Engineer: An arginine on a strand of the target, a type II toxin-antitoxin system RelE/ParE family toxin, meets both the backbone and a side chain of an antibody Fv's CDR-H3.

The target: MKRLPAFFYALPSGREPVRDWLKELSFEDRRAIGEDIKDVEFAWPIGLPLCRPLREGLWEVRSSLPQGRNARVIFCERDGRMILLHAFIKKSPKTPASDIELALKRMKDIA

The starting Fv: VH: EVQLVESGGGLVQPGRSLRLSCTASGFLFRYYYVSWVRQAPGKGLEWVAEIKKKSDGYHTEYAESVKGRFTISRDDSKSIVYLQMNSLRTEDTALYYCTRVAVVPDDDTDLTLKRMDVWGKGTTVTVSS VL: DIQMTQSPSSVSASVGDRVTITCRASQSVDTLLNWYQQKPGKAPKLLIYAASRLHSGVPSRFSGSGSGTDFTLTISSLQPEDFASYFCQQSNSYPYTFGGGTKVEME

Predicted complex (target, then binder):
């Protein structure tokens, strides 16, 4: 049984940014990230190497992709659900503050 | 509880083979590398071999002293790592530890942090005529 | 291969003493240096990773410092359970290599 079933955050327009982002990926990348999200759903709560807390209730899923690339999916827990807020392929070692702030804004929009 | 349990050690003559097993439990095995580290009686620690996780291609690395003789493999469906040891020599005599290797790209640097954060109790291999 | 030279090879100390152990790499390993503790008849246990980061559950009296080639493990006030051997290990490049160990024993 899933401990934290995953759901896509939706903008007021109904658009789901993380769903759209996943659709733009290669099959191989989408499958790798999807398997990691599935593991979070069944194993939550869980930390490194799979998940890391960010701040203010945000978490990230940490995916290793082919050719040494790394993806991040930022989420929060709300009402027993894993809400997928924002996602990106890392370009630098640090998660950019702008990605964290965007996820925070979206998290607050759920309330 | 997070655990690694080694088995398969024993007394063998030089030139013979043994296969060690390491059974993992209590954690998501597929997210970790696994290394074997050995310790000869009264001696220090020597890294032997490592197998990477599936998402890193299951690639393997070996110490030069065992390359061509030892083969590391893993079965994620059973959470088991194997070390096939062929052409054993007296200098292979040691306590063999299975280790969980956490591999985490550091968000504060461009370095990848690796550390052996869980160790089994080891299994003894004695190679003697 | 990167050679790891640990000193001293042994130290005699009393409870409450400050103990300092050094580790030198034959070439730079950045901060990719771990410290392990091993008690007789037991498996090693991780103390410090990335030169200075304390592993979960390790008492704050343990600290690490250094980068490049020179590294230090410090026990600020030795406790009875700290009598053990200590090993550094670089994870910068394969093969991973360990220092020769430092035995901390009761005076």
């Amino acid at each position: 049984m899933k401990r934290l079933p995953a759901f896509f955050y939706a903008l007021p327009s109904g658009r789901e940014p993380v769903r759209d982002w996943l659709k733009e990926l290669s099959f191989e990348d989408r499958r790798a990230i999807g398997e990691d999200i599935k593991d979070v759903e069944f194993a939550w709560p869980i930390g490194l190497p799979l998940c890391r807390p960010l701040r203010e209730g945000l978490w990230e899923v940490r995916s290793s992709l082919p050719q040494g690339r790394n993806a991040r999916v930022i989420f929060c827990e709300r009402d027993g659900r894993m809400i997928l807020l924002h996602a990106f392929i890392k370009k630098s070692p640090k998660t950019p503050a702008s990605d964290i702030e965007l996820a925070l804004k979206r998290m607050k929009d759920i309330a | 509880e997070v655990q690694l349990v080694e088995s398969g050690g024993g007394l063998v003559q030089p030139g013979r083979s043994l296969r060690l097993s390491c059974t993992a439990s209590g954690f998501l095995f597929r997210y970790y590398y696994v290394s074997w580290v050995r310790q000869a009686p009264g001696k220090g620690l020597e890294w032997v071999a490592e197998i990477k996780k599936k998402s890193d291609g299951y690639h393997t690395e070996y110490a030069e002293s065992v390359k061509g003789r030892f083969t590391i493999s893993r079965d994620d469906s059973k959470s088991i790592v194997y070390l096939q040891m062929n052409s054993l020599r007296t200098e292979d005599t040691a306590l063999y530890y299975c280790t969980r290797v956490a591999v985490v790209p550091d968000d504060d640097t461009d370095l990848t942090l690796k550390r052996m954060d869980v160790w089994g109790k080891g299994t003894t291999v004695t190679v003697s005529s | 291969d990167i050679q790891m030279t640990q000193s001293p090879s042994s130290v005699s100390a009393s409870v409450g003493d400050r103990v300092t152990i050094t580790c030198r790499a034959s070439q730079s390993v950045d901060t990719l240096l771990n410290w392990y503790q091993q008690k007789p008849g037991k498996a090693p246990k991780l103390l410090i990773y990335a030169a200075s980061r304390l592993h979960s559950g390790v008492p704050s009296r343990f600290s690490g410092s250094g980068s490049g080639t020179d590294f230090t493990l410090t026990i600020s006030s030795l406790q009875p359970e700290d009598f053990a051997s200590y090993f550094c290990q670089q994870s910068n490049s394969y093969p991973y290599t360990f220092g020769g160990g430092t035995k901390v024993e009761m005076e």

Analyst: That is target Arg62, numbering each chain sequentially. It belongs to a basic patch, while CDR-H1 faces the target's acidic Asp36 and Asp39 and a nonpolar loop from Ile46 to Leu50. Every structure and outcome here is a computed prediction, not a measurement.

Engineer: Would VH Tyr31Arg bind more weakly or more strongly than the starting design, our first incumbent?

Analyst: Far more weakly, most likely. Tyr31 hydrogen-bonds to target Asp36 and Asp39 and rests against both and Leu50. Arginine suits the charge but probably cannot replace the ring's fit, and the mutant has no reliable pose.

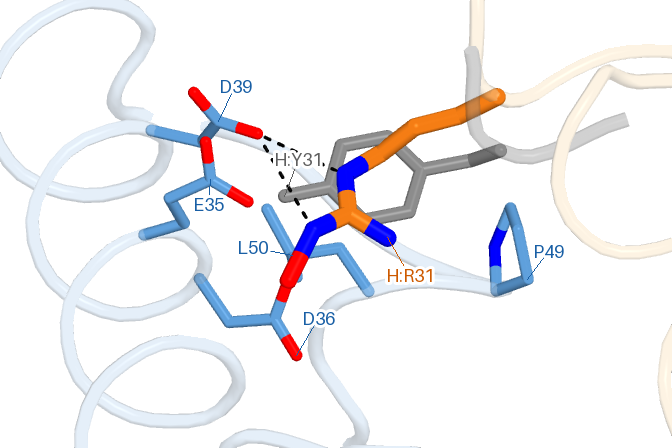
VH Tyr31Arg, with the old side chain gray, the new one orange, and target residues including Asp36, Asp39 and Leu50 blue. Throughout, dashed lines are the polar contacts of just the one model drawn; the text follows the consensus of the predictions, so the two can differ.

Engineer: Is binding preserved, improved or reduced by VH Leu28Arg?

Analyst: Greatly reduced, in the prediction. Leu28 lies against target Ile46, a nonpolar contact that may suit a charged side chain poorly. The mutant's placement is too uncertain to read new contacts.

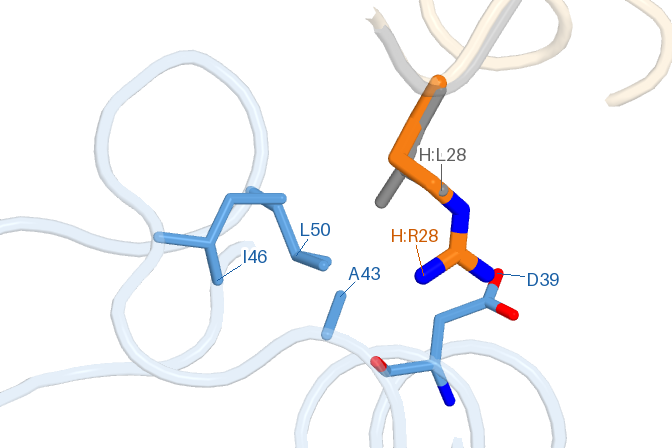
VH Leu28Arg overlaid on the earlier pose, near target Asp39, Ala43 and Ile46.

Engineer: Does VH Pro105Glu lose or gain affinity?

Analyst: It gains predicted affinity and becomes the incumbent. Both residues hydrogen-bond to target Arg62 through their backbone, and VH Leu28 now also touches target Asp39. An acid may suit the basic surroundings, but no new salt bridge explains the gain.

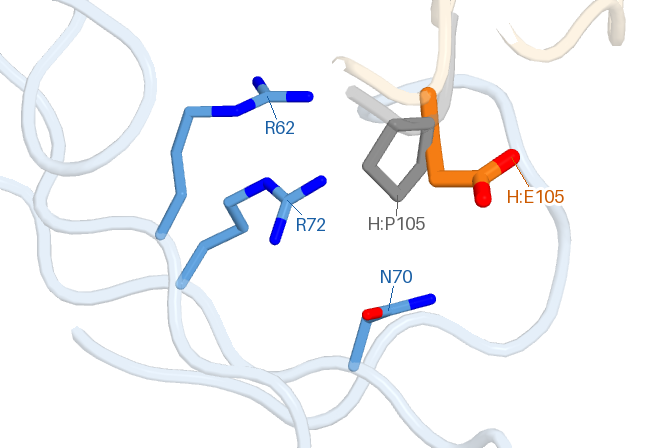
VH Pro105Glu beside target Arg62, Asn70 and Arg72.

Engineer: Is VH Val104Ile predicted to strengthen or weaken binding?

Analyst: Neither; predicted binding stays about the same, so valine remains. Both side chains sit against target Leu48 and Pro49, and the extra carbon finds no new partner.

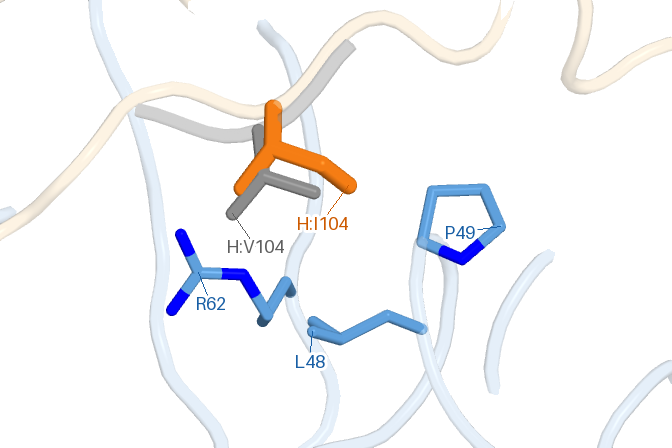
VH Val104Ile beside target Leu48, Pro49 and Arg62.

Engineer: Does VH Asp107Tyr give better affinity than the incumbent has?

Analyst: No, far poorer predicted affinity. Asp107 forms salt bridges with target Arg52, Arg62, Arg72 and Lys90, despite nearby Glu60. Tyrosine removes the charge and may crowd the site, and no dependable pose emerges.

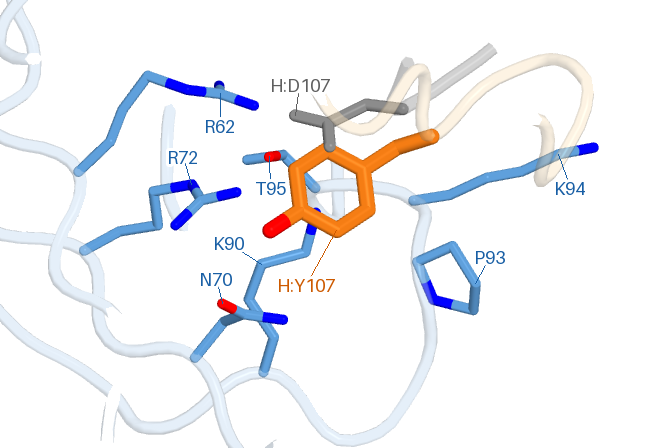
VH Asp107Tyr overlaid on the earlier pose, near target Arg62, Arg72 and Lys90.

Engineer: Can VH Val104Gln + Asp110Met out-bind the incumbent?

Analyst: No, it is predicted to fall far short, with no settled pose. Val104 contacts target Leu48 and Pro49, and VH Asp110 contacts target Pro93. A polar amide may suit the nonpolar loop badly, but either substitution could be responsible.

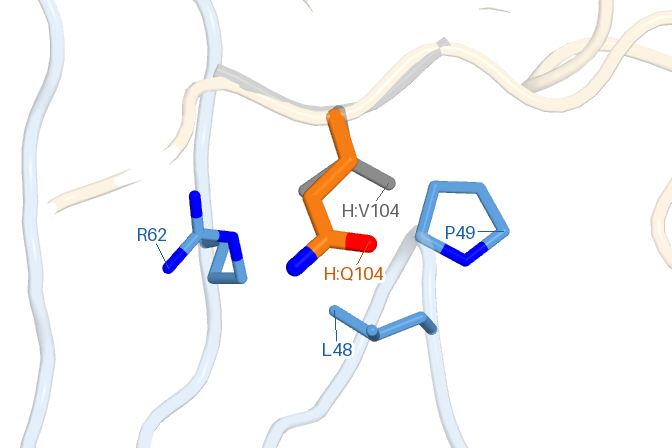
VH Val104Gln overlaid on the earlier pose, near target Leu48 and Pro49.

Engineer: Would VH Asp107Ser bind more weakly or more strongly?

Analyst: More weakly, the prediction suggests. The salt bridges vanish, and serine only grazes target Arg52, Pro93 and Lys94, though VH Ser55 settles against target Ser64. Serine is small, so lost charge pairing is the likelier cost in this design.

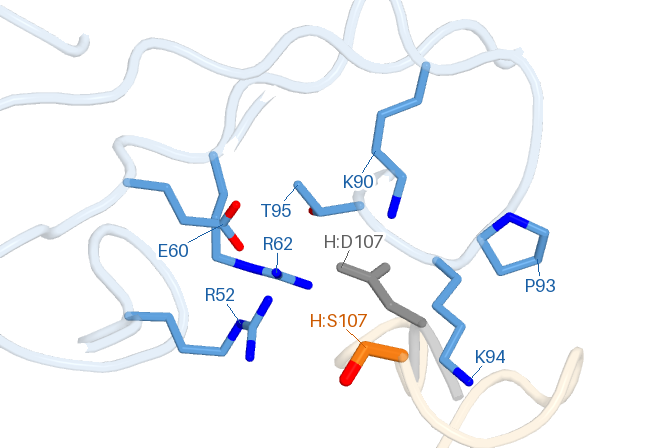
VH Asp107Ser among target Arg52, Arg62, Lys90, Pro93 and Lys94.

Engineer: Is binding preserved, improved or reduced by VH Lys53Met + Glu105Pro?

Analyst: Sharply reduced, as modelled, and the pose is uncertain. In the incumbent, Lys53 only brushes target Ser64, and the VH Glu105 backbone bonds to target Arg62. Restoring proline undoes an earlier gain, but these contacts do not explain so large a drop.

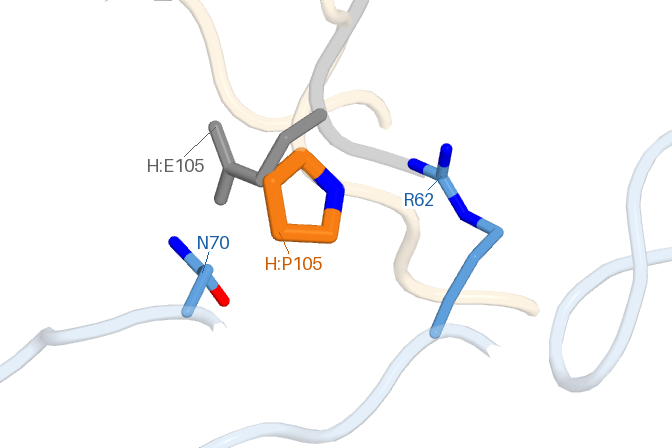
VH Glu105Pro beside target Arg62 and Asn70.

Engineer: Does VH Ser55Glu + Ala102Met lose or gain affinity?

Analyst: It gains predicted affinity, and both substitutions carry forward. Met102 reaches target Leu48 and Pro49, where alanine has no lasting contact. VH Glu55 leans on target Ser64 but approaches the like-charged Glu35, and VH Lys53 hydrogen-bonds to that serine. The added nonpolar packing may outweigh the repulsion, though neither substitution appears alone.

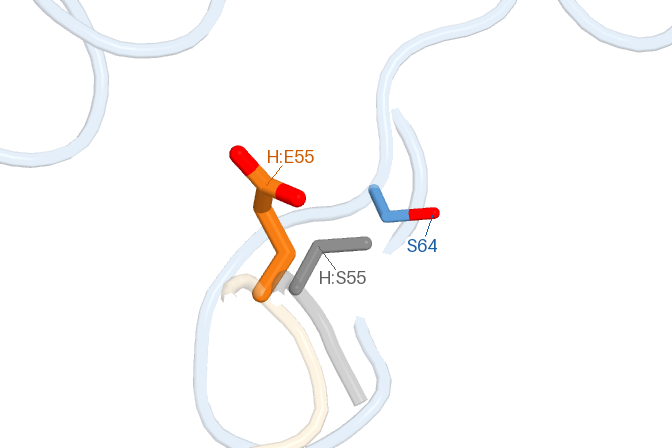
VH Ser55Glu beside target Ser64.

Engineer: Is VH Arg30Lys + Met102Phe predicted to strengthen or weaken binding?

Analyst: Predicted to weaken it greatly, leaving no trustworthy pose. Arg30 pairs with target Asp36 and Asp39 and bonds to the Glu35 backbone. Lysine may not span that network, or a rigid ring may fit target Leu48 and Pro49 worse than flexible methionine does.

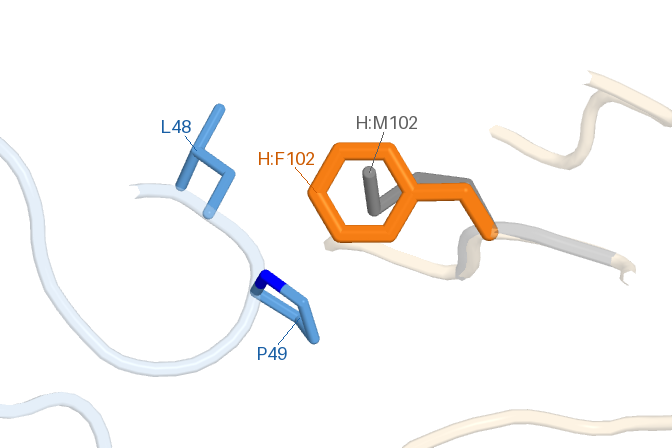
VH Met102Phe overlaid on the earlier pose, near target Leu48 and Pro49.

Engineer: Does VH Glu55Arg + Asp110Glu give better affinity?

Analyst: Yes, better predicted affinity, making it the incumbent. Arg55 forms salt bridges with target Glu35 and Asp36 and bonds to the Ala32 and Ser64 backbones, while VH Arg30 loses its backbone bond to target Glu35. Either acid at VH 110 touches target Pro93. Relief of charge repulsion is plausible, but the substitutions come together.

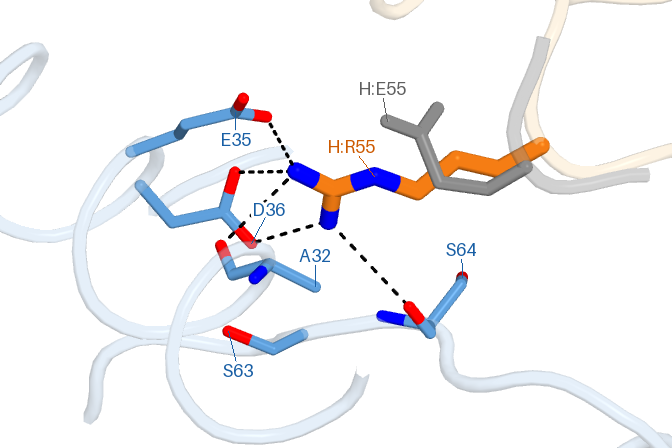
VH Glu55Arg among target Ala32, Glu35, Asp36 and Ser64.

Engineer: Can VH Tyr31Arg + Tyr32Phe out-bind the incumbent?

Analyst: No, its modelled binding falls far short. Phe32 keeps the contact with target Pro49. VH Arg31 forms salt bridges with target Asp36 and Asp39 but loses tyrosine's packing, including on Leu50, and VH Arg30 loses its bridge to target Asp36. Given the earlier single mutant, Tyr31Arg is the likely cause.

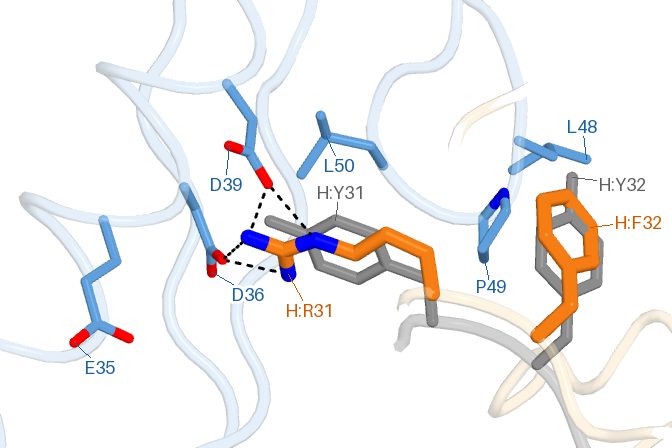
VH Tyr31Arg + Tyr32Phe near target Asp36, Asp39, Pro49 and Leu50.

Engineer: Would VH Arg55Ser + Met102Pro bind more weakly or more strongly?

Analyst: Much weaker binding is expected. Serine gives up arginine's network and merely skims target Ser64, while proline loses methionine's hold on target Leu48 and Pro49. Proline could also distort CDR-H3, but this pair cannot apportion the loss.

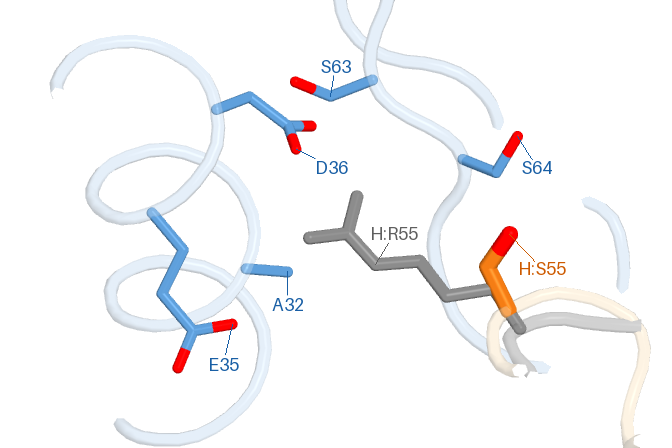
VH Arg55Ser near target Glu35, Asp36 and Ser64.

Engineer: Is binding preserved, improved or reduced by VH Arg55Ala + Glu105Asp?

Analyst: Preserved, in the prediction, so the incumbent stays. Asp105 keeps the backbone bond to target Arg62. Alanine loses arginine's bridges, but VH Arg30 regains its bond to target Glu35, perhaps compensating. That points toward Met102Pro in the previous mutant's loss.

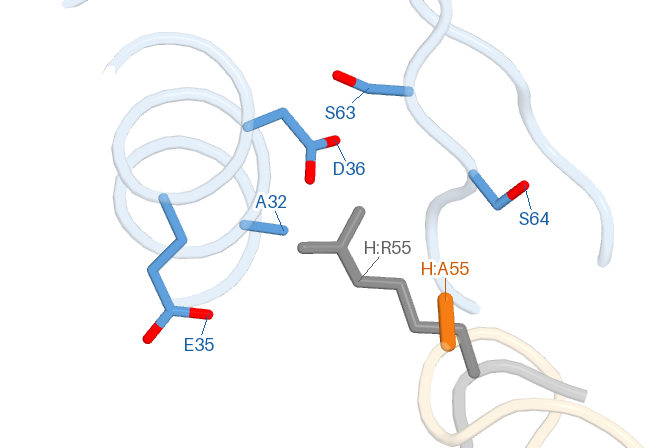
VH Arg55Ala near target Ala32, Glu35, Asp36 and Ser64.

Engineer: Does VH Leu28Glu + Arg30Ser lose or gain affinity?

Analyst: It loses a great deal of predicted affinity. Glu28 leaves target Ile46 for Ala43 and puts negative charge near Asp39, while serine abandons the bridges to target Asp36 and Asp39. Both plausibly mismatch the acidic helix, and a new bridge from VH Asp108 to target Lys94 does not make up for it.

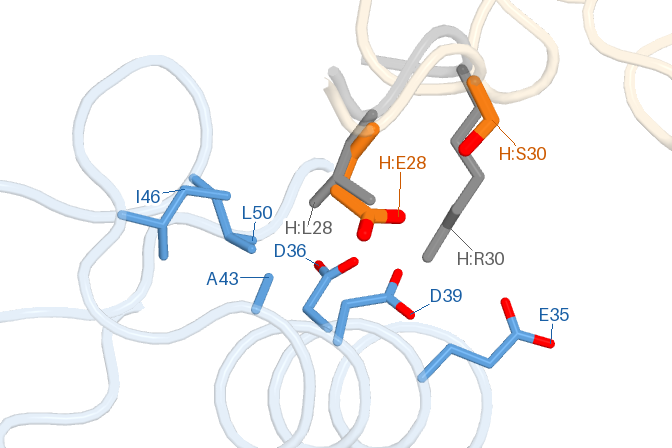
VH Leu28Glu + Arg30Ser near target Asp36, Asp39, Ala43 and Ile46.

Engineer: Is VH Asp107Gly + Glu110Asp predicted to strengthen or weaken binding?

Analyst: Neither; computed binding is about level, and the incumbent stands. Glycine hardly reaches target Pro93 and Lys94, and VH 110 still touches Pro93. In this incumbent VH Asp107 bridges only to target Arg52, which may explain why losing the charge matters less than it does with the earlier serine.

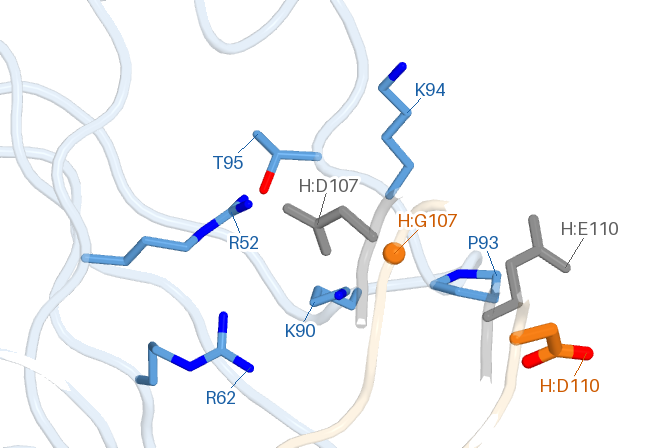
VH Asp107Gly + Glu110Asp near target Arg52, Pro93 and Lys94.

Engineer: Does VH Arg55Ala + Glu110Asp give better affinity?

Analyst: No, about equal predicted affinity, so neither is kept. Arginine's contacts go, VH Arg30 again bonds to target Glu35, and the contact with target Pro93 persists. The earlier gain at these two positions therefore probably owes more to removing VH Glu55 than to adding arginine.

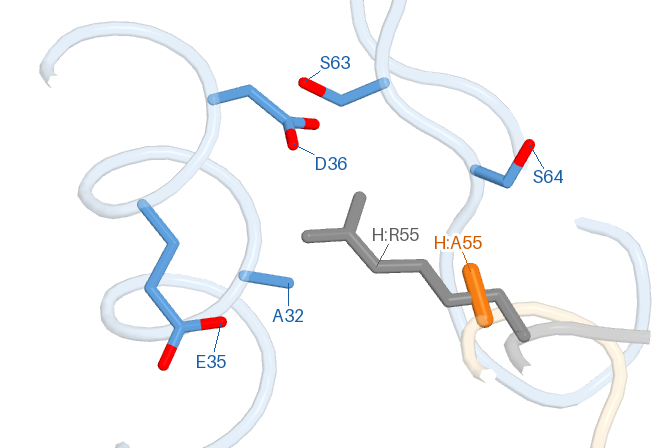
VH Arg55Ala beside target Glu35, Asp36 and Ser64.

Engineer: Which design comes out best overall?

Analyst: The one carrying VH Ser55Arg + Ala102Met + Pro105Glu + Asp110Glu, with VL unchanged. It is predicted to bind far better than the start, with a confidently modelled interface.

Its sequence: VH: EVQLVESGGGLVQPGRSLRLSCTASGFLFRYYYVSWVRQAPGKGLEWVAEIKKKRDGYHTEYAESVKGRFTISRDDSKSIVYLQMNSLRTEDTALYYCTRVMVVEDDDTELTLKRMDVWGKGTTVTVSS VL: DIQMTQSPSSVSASVGDRVTITCRASQSVDTLLNWYQQKPGKAPKLLIYAASRLHSGVPSRFSGSGSGTDFTLTISSLQPEDFASYFCQQSNSYPYTFGGGTKVEME

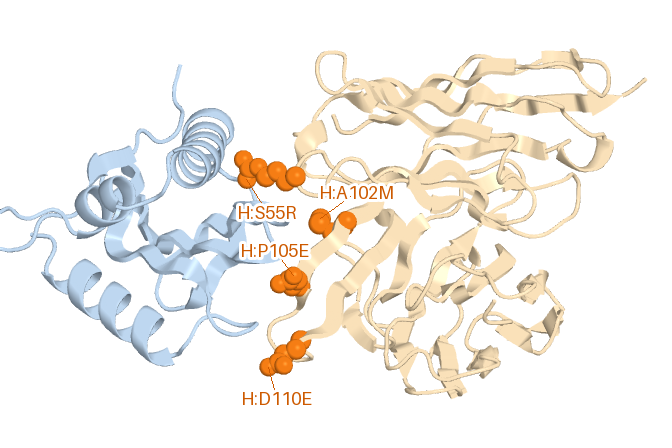
The final complex, with the target pale blue, the binder pale orange and side chains that differ from the start as orange spheres.

Engineer: What does this target want from a binder?

Analyst: The predictions favor VH Arg30 and Tyr31 against target Asp36 and Asp39, and aliphatic side chains along the target's nonpolar loop: VH Leu28 on Ile46, with methionine at VH 102 and valine or isoleucine at VH 104 on Leu48 and Pro49. The evidence for VH 30 and 102 comes only from paired substitutions.

Near the target's basic patch, they favor an acid at VH 105. Aspartate at VH 107 seems most useful when it reaches several basic residues, and either acid serves at VH 110. VH 55 accepts arginine or alanine, despite their very different contacts.

They argue against arginine at VH 31, charge at VH 28, tyrosine at VH 107 and, less certainly, an acid at VH 55 or proline at VH 102.